# Designing a minibinder against an Erythrobacter DUF1244 protein

This site on the DUF1244 domain-containing protein from Erythrobacter poses a problem of mixed chemistry. Methionines and leucines lie near acidic and basic side chains, so a binder has to cover nonpolar surface without stranding charges away from water. The starting design is a 92-residue minibinder that meets the site mainly with two helices.

Target sequence: MDTNTDPLDQLPDAVAATAFRRLVRHLRHRHDAQNIDLMGLAGFCRNCLADWIVDGGFDGDKATAREVIHGMPQDEWKATRQTPATPEQLARMEASLARNAKE

Starting binder sequence: GDDDELEEAFEEMYGKIERTLRRIARRALDNDDAFAFLGNVGEALVDAELQSPKLSRPARKKLDNYFNRKARRFFRLLRRLRRRKRRREEDD

All structures here are computed, so every effect on binding is a prediction rather than a measurement. Each candidate mutates the baseline, the best binder so far, and only mutations that improve on it carry forward.

## 1. T20V

Binder Thr20, in helix 1, grazes target Glu94. The model estimates that T20V diminishes binding, and it cannot place the candidate reliably. Valine is about the same size, so the threonine hydroxyl may matter beside this charged patch.

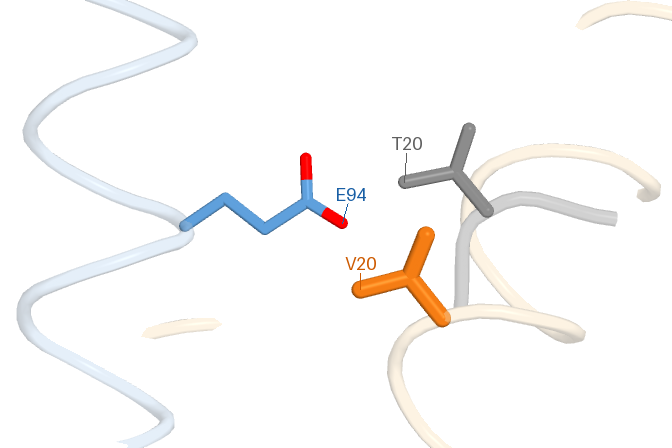
T20V beside target Glu94, with the old side chain gray, the new one orange and the target blue. Only one of the repeated predictions is pictured each time, with dashes for its possible hydrogen bonds; some don't hold up in repeat predictions, and the text doesn't count them.

## 2. A36I

Binder Ala36, in helix 2, has no consistent partner on the target. The A36I candidate's affinity is estimated to be lower than the baseline's. No dependable binding mode emerges. The larger side chain may fit poorly among its present neighbors, though the contacts do not show why.

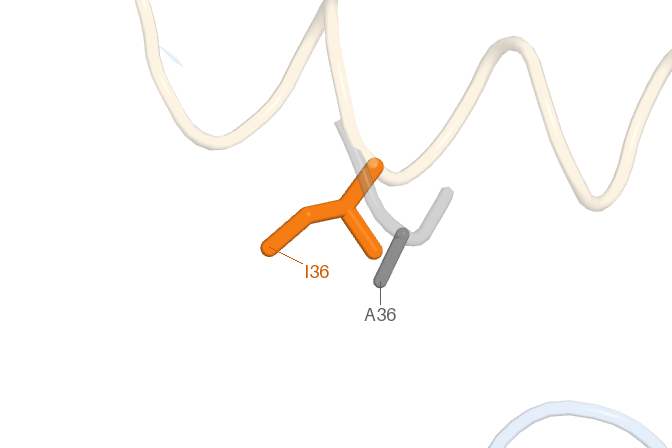
A36I laid onto the baseline's pose, with no target residue close enough to draw.

## 3. L38K

Binder Leu38, in helix 2, rests against target Leu97. With L38K installed, the design is predicted to be an inferior binder. Its placement becomes uncertain, plausibly because a charged amine is a poor partner for leucine.

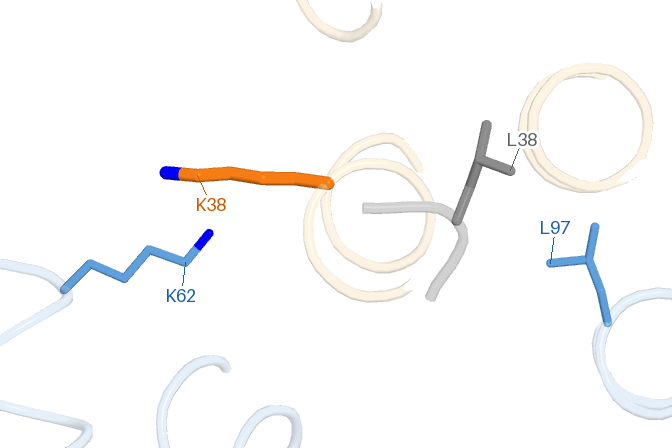
L38K overlaid on the baseline's pose, with target Lys62 and Leu97.

## 4. I24H, F37S, V41A, L45M

In binder helix 1, Ile24 contacts target Glu94 and Leu97. In helix 2, Phe37 spans target Met39, Gly43, Cys48, Leu97 and Asn100, Val41 meets target Met39 and Met93, and Leu45 also touches Met93. The predicted outcome of these four mutations is improved engagement, and the candidate becomes the baseline.

His24 keeps both partners and adds target Ala98. Ser37 hydrogen-bonds to target Asn100 and the Gly43 backbone. Ala41 lies against target Met93 and Leu97, while Met45 only brushes Leu90 and Met93. Elsewhere, binder Arg27 gains contact with target Ala101, and binder Asn40 with target Cys48. Smaller residues at 37 and 41 may let helix 2 settle closer, but no single mutation can take the credit.

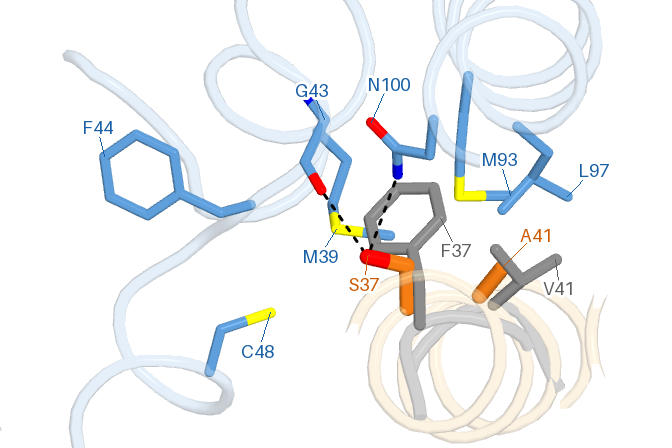
F37S and V41A among target Met39, Gly43, Cys48, Met93, Leu97 and Asn100.

## 5. A36G, S37T, N40P, E43R

Binder Ala36 now skims target Asp51, and binder Ser37 makes its two hydrogen bonds. Further along helix 2, Asn40 lies against target Met39, Asn47 and Cys48 and hydrogen-bonds to Asp51 and Arg66, while binder Glu43 forms salt bridges with target Arg66 and Lys78. The mutated interface is predicted to be far worse than the baseline's, with no reliable pose. Glycine and proline may destabilize the helix, and Arg43 would face two positive charges.

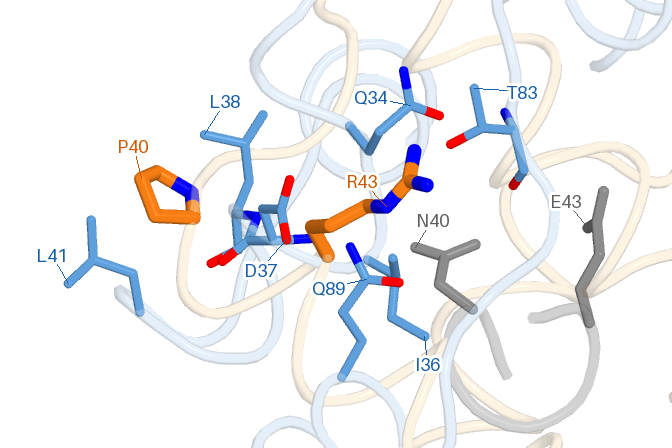
N40P and E43R overlaid on the baseline's pose, with target residues including Gln34, Asp37, Thr83 and Gln89.

## 6. A36E, N40S, A41I, A48E

Binder Ala36 borders target Asp51, which shares binder Asn40's hydrogen bonds with target Arg66. Binder Ala41 covers target Met93 and Leu97, and binder Ala48 touches target Leu90. If these mutations go ahead, the baseline is expected to remain by far the better binder. The model finds no convincing complex. Serine may be too short for Asn40's bonds, and Glu36 may repel target Asp51.

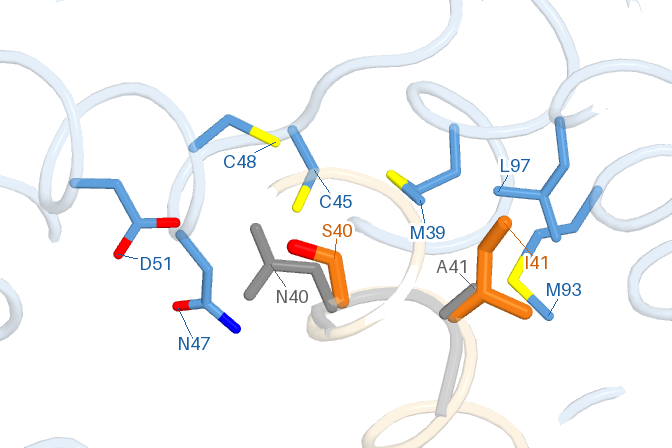
N40S and A41I overlaid on the baseline's pose, near target Cys48, Asp51, Met93 and Leu97.

## 7. H24V, N40Y, M45W, D47Q

Binder His24 meets target Glu94, Leu97 and Ala98. On helix 2, Asn40 bonds to target Asp51 and Arg66, Met45 brushes target Leu90 and Met93, and Asp47 pairs with target Lys78. The model estimates that these mutations greatly diminish binding, and it gives no trustworthy placement. Two large rings may crowd the interface while glutamine forfeits a salt bridge.

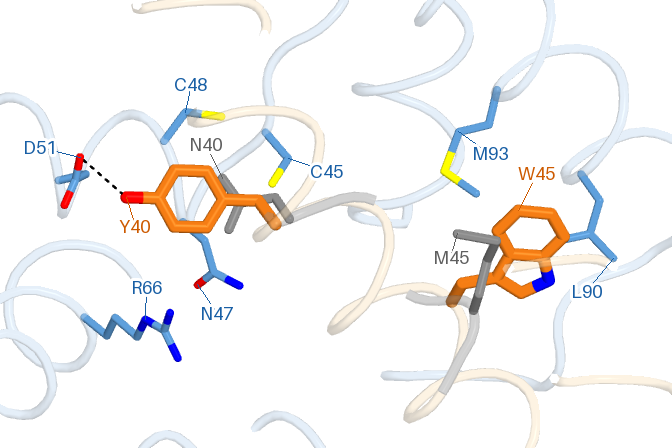
N40Y and M45W with target Cys48, Asp51, Arg66, Leu90 and Met93.

## 8. T20K, S37L, A44Y, M45I

Binder Thr20 now rests on target Glu94. On helix 2, Ser37 bonds to target Gly43 and Asn100, Ala44 sits against target Met93, and Met45 lightly touches target Leu90 and Met93. This candidate's affinity is estimated to be far below the baseline's. Its pose is unresolved. Extra bulk at 37 and 44 could hold the helix away, and leucine cannot replace serine's hydrogen bonds.

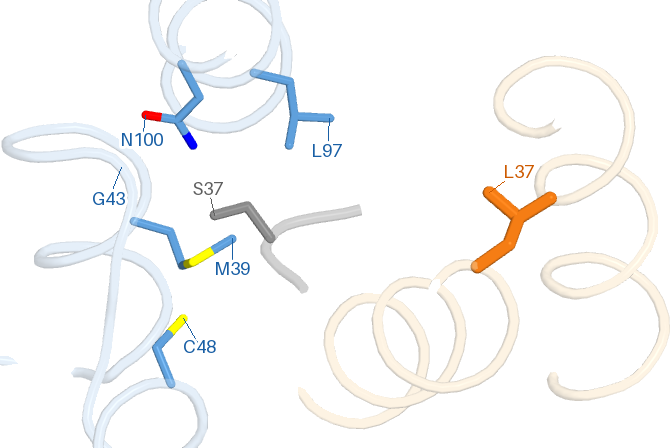
S37L overlaid on the baseline's pose, among target Met39, Gly43, Cys48, Leu97 and Asn100.

## 9. A44P

Binder Ala44 presents its methyl group to target Met93. With A44P installed, the design is predicted to be a far inferior binder. No clear binding mode survives. Proline lacks a backbone amide hydrogen and probably distorts helix 2 in the middle of its binding face.

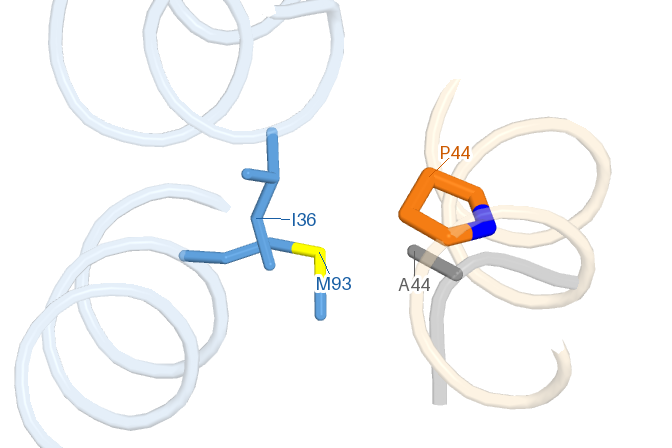
A44P with target Ile36 and Met93.

## 10. R27A

Binder Arg27, in helix 1, leans on target Ala101. The computed outcome of R27A is better engagement, so it joins the baseline. Ala27 retains the same contact. A methyl group appears sufficient here, and may avoid the cost of confining a long, charged side chain that has no salt bridge to the target.

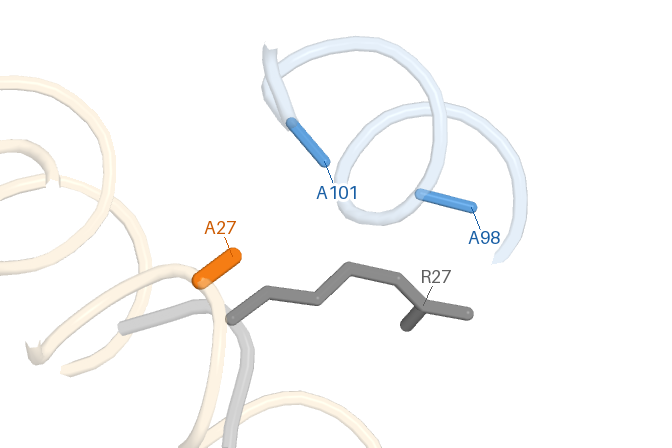
R27A beside target Ala98 and Ala101.

## 11. N40L

Binder Asn40 now nestles against target Cys45, Asn47 and Cys48, still hydrogen-bonding to Asp51 and Arg66. The N40L interface is predicted to be far worse than the baseline's. Leu40 touches target Met39, Asn47 and Cys48 but makes neither hydrogen bond. Binder His24 also loses target Ala98, and binder Glu43 its salt bridge to target Lys78. Since leucine is similar in size, the amide's polarity is probably what counts.

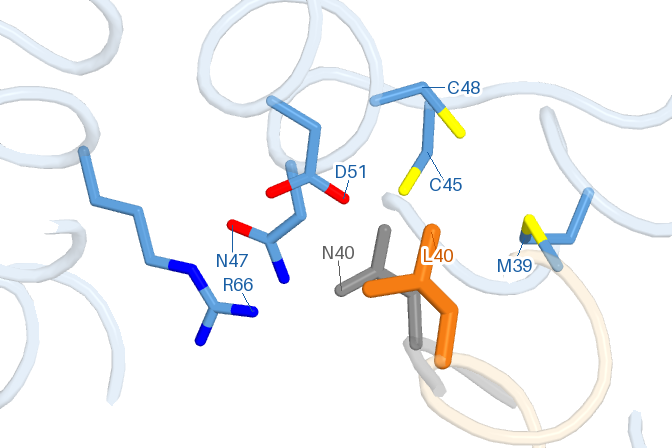
N40L among target Met39, Asn47, Cys48, Asp51 and Arg66.

## 12. D33T, A34Y, N40S, A48E

On binder helix 2, Asp33 grazes target Trp52, Ala34 has no steady partner, Asn40 links target Asp51 and Arg66, and Ala48 meets target Leu90. If these mutations go ahead, the baseline is expected to stay the better binder.

Thr33 settles against target Trp52, Tyr34 reaches target Leu97, Asn100 and Ala101, and Glu48 keeps target Leu90. However, Ser40 touches only target Met39, binder Glu43 loses target Lys78, and binder Asp47 loses a hydrogen bond to target Gln82. The added packing apparently cannot repay the lost polar interactions.

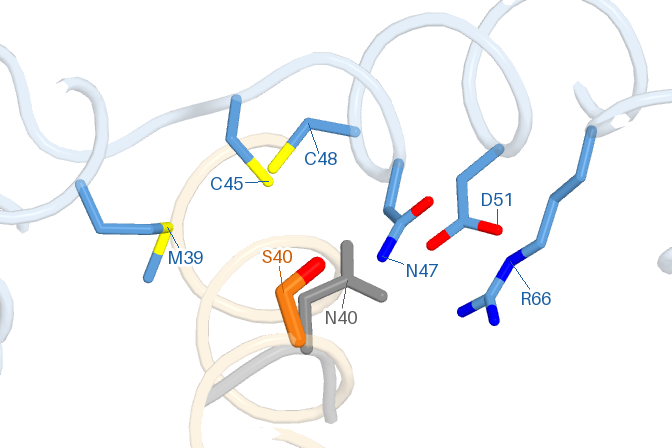
N40S among target Met39, Asn47, Cys48, Asp51 and Arg66.

## 13. A27G, A34L, N40R, A41Y

Binder Ala27 touches target Ala101. On helix 2, Ala34 makes no lasting contact, Asn40 holds target Asp51 and Arg66, and Ala41 faces target Met93 and Leu97. The model estimates that this set sharply diminishes binding, leaving no credible pose. Arg40 may repel target Arg66, and tyrosine probably overfills the space at 41.

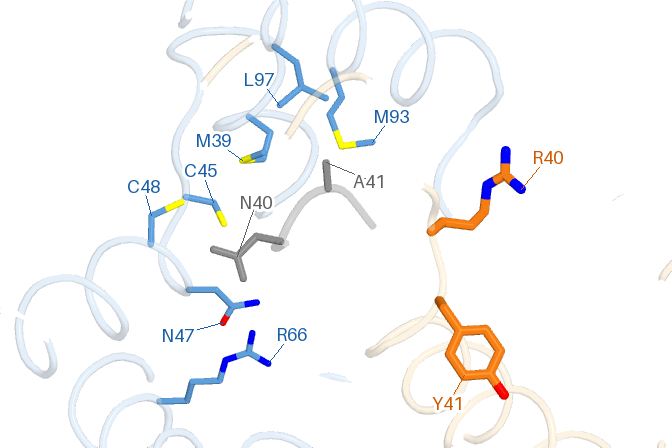
N40R and A41Y overlaid on the baseline's pose, near target Met39, Cys48, Arg66, Met93 and Leu97.

## 14. E43N

Binder Glu43 forms salt bridges with target Arg66 and Lys78 and a hydrogen bond with Gln74. The E43N candidate's affinity is estimated to be far lower than the baseline's. Asn43 scarcely reaches target Arg66, and binder Asn40 loses its own bond to that arginine while picking up target Met39. Glutamate's charge and length likely both attract the target and position Arg66 for Asn40.

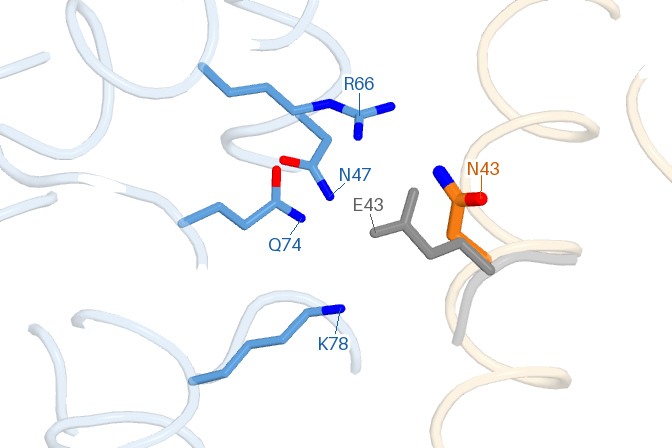
E43N with target Asn47, Arg66, Gln74 and Lys78.

## 15. S37T

Binder Ser37 hydrogen-bonds to target Asn100 and the backbone of Gly43, a loop residue. With S37T installed, the design is predicted to bind less well. Thr37 keeps the Asn100 bond but loses the one to Gly43. Its extra methyl group may turn the hydroxyl away from the loop.

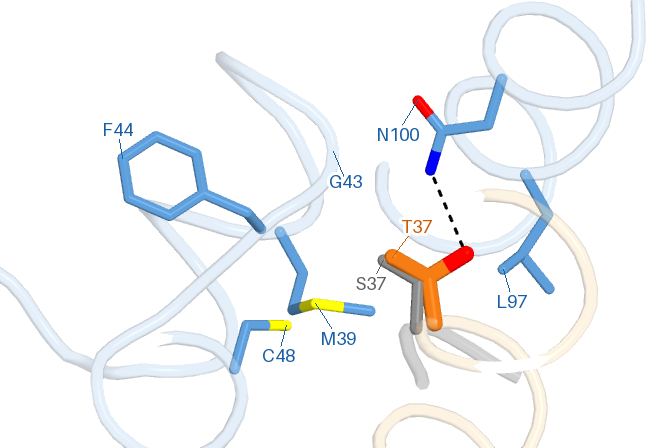
S37T among target Met39, Gly43, Phe44, Leu97 and Asn100.

## 16. A36I

In the current baseline, binder Ala36 lies against target Asp51. The predicted outcome of A36I is improved engagement, and the mutation carries forward. Ile36 spreads across target Cys48, Asp51 and Trp52, probably burying more nonpolar surface.

The same mutation is unfavorable in candidate 2, where position 36 has no steady contact and Phe37 is its neighbor. The mutations adopted since may have seated the helix where isoleucine can pack usefully.

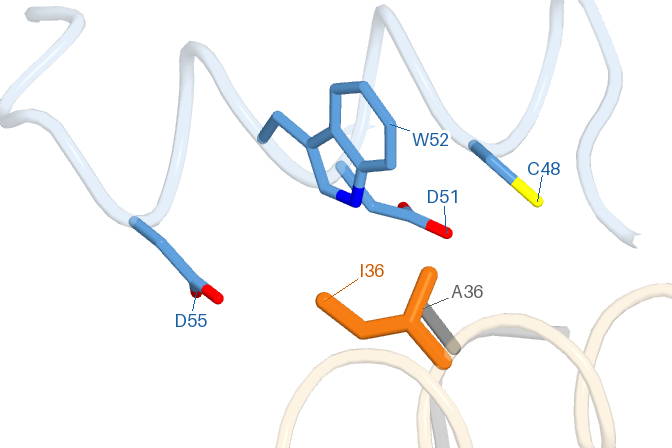
A36I with target Cys48, Asp51, Trp52 and Asp55.

## 17. A41G, E43I, A44S, A48V

Binder Ala41, Ala44 and Ala48 line the strip formed by target Leu90, Met93 and Leu97, while binder Glu43 pairs with target Arg66 and Lys78. The mutated interface is predicted to be far worse than the baseline's, and its geometry is uncertain. Losing glutamate's salt bridges is a likely cause, as in candidate 14, though altered packing may contribute.

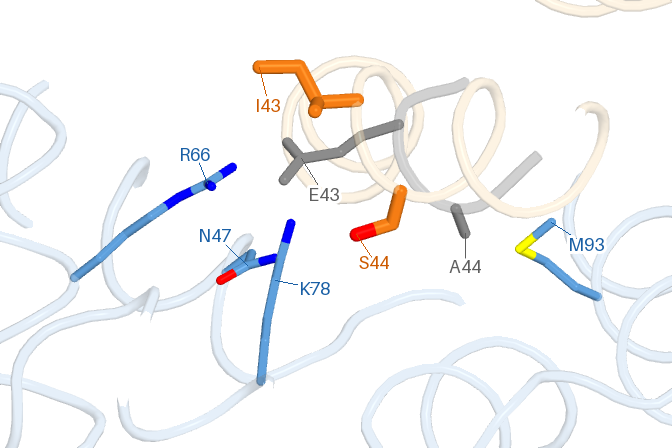
E43I and A44S overlaid on the baseline's pose, with target Asn47, Arg66, Lys78 and Met93.

## 18. N31Q, L38Q, A41L, D47S

Binder Asn31, in the loop between the helices, skims target Asn100. On helix 2, Leu38 now only brushes target Leu97, Ala41 contacts target Met93 and Leu97, and Asp47 forms a salt bridge with target Lys78. If these mutations go ahead, the baseline is expected to be much the better binder. The candidate cannot be placed with confidence. Crowding at 41 and lost charge at 47 are plausible causes that cannot be separated here.

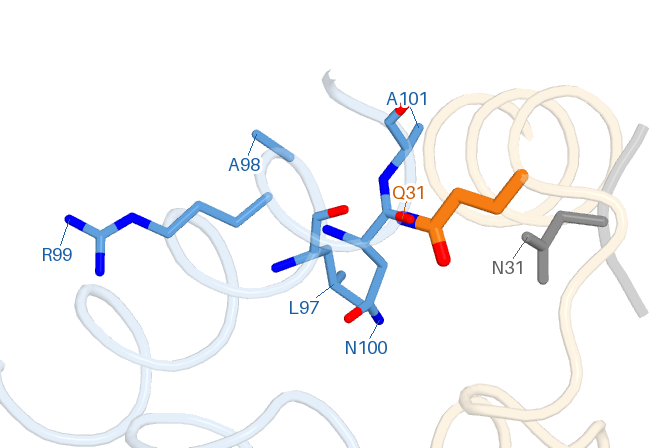
N31Q overlaid on the baseline's pose, beside target Leu97 through Ala101.

## What this target wants from a binder

The best design is candidate 16, which carries I24H, R27A, A36I, F37S, V41A and L45M. It is predicted to bind far better than the starting design, and its interface is modeled with confidence.

Final binder sequence: GDDDELEEAFEEMYGKIERTLRRHARAALDNDDAFISLGNAGEAMVDAELQSPKLSRPARKKLDNYFNRKARRFFRLLRRLRRRKRRREEDD

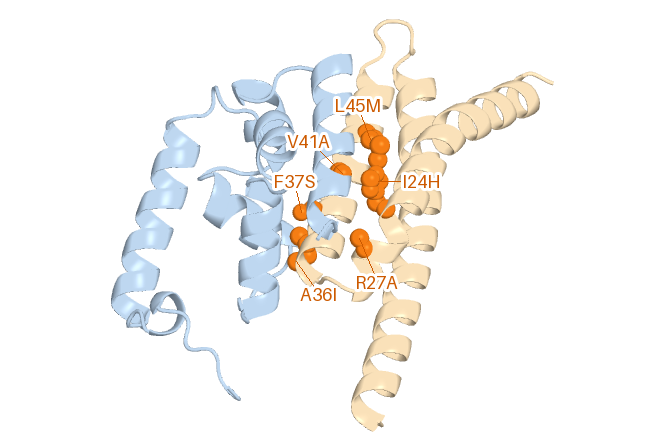
The final complex, with the target pale blue, the binder pale orange and side chains that differ from the start as orange spheres.

The predictions favor a polar network on binder helix 2. Position 40 is best served by asparagine, whose amide can donate a hydrogen bond to target Asp51 and accept one from target Arg66. Position 43 calls for glutamate, which reaches target Arg66 and Lys78. The single replacement tested at each position brings a large predicted loss. Binder Asp47 also pairs with target Lys78, though its contribution is never isolated. At binder position 37, serine is favored over threonine and bonds to the target Gly43 backbone.

Around this network, the predictions favor compact nonpolar residues. Binder Ala41, Ala44 and Ala48 cover target Leu90, Met93 and Leu97, and binder Ala27 suffices against target Ala101. The larger Ile36 helps beside target Cys48 and Trp52, but only in the later background. Helix 1 adds Thr20, His24 and a salt-bridging Arg23 around target Glu94, while binder Gln51 rests on target Pro84.

The predictions disfavor proline in helix 2, lysine at binder position 38, valine at 20, and removal of the amide at 40 or the charge at 43. Bulky residues at 41 and 44 also look unfavorable, although that evidence comes only from candidates with several mutations.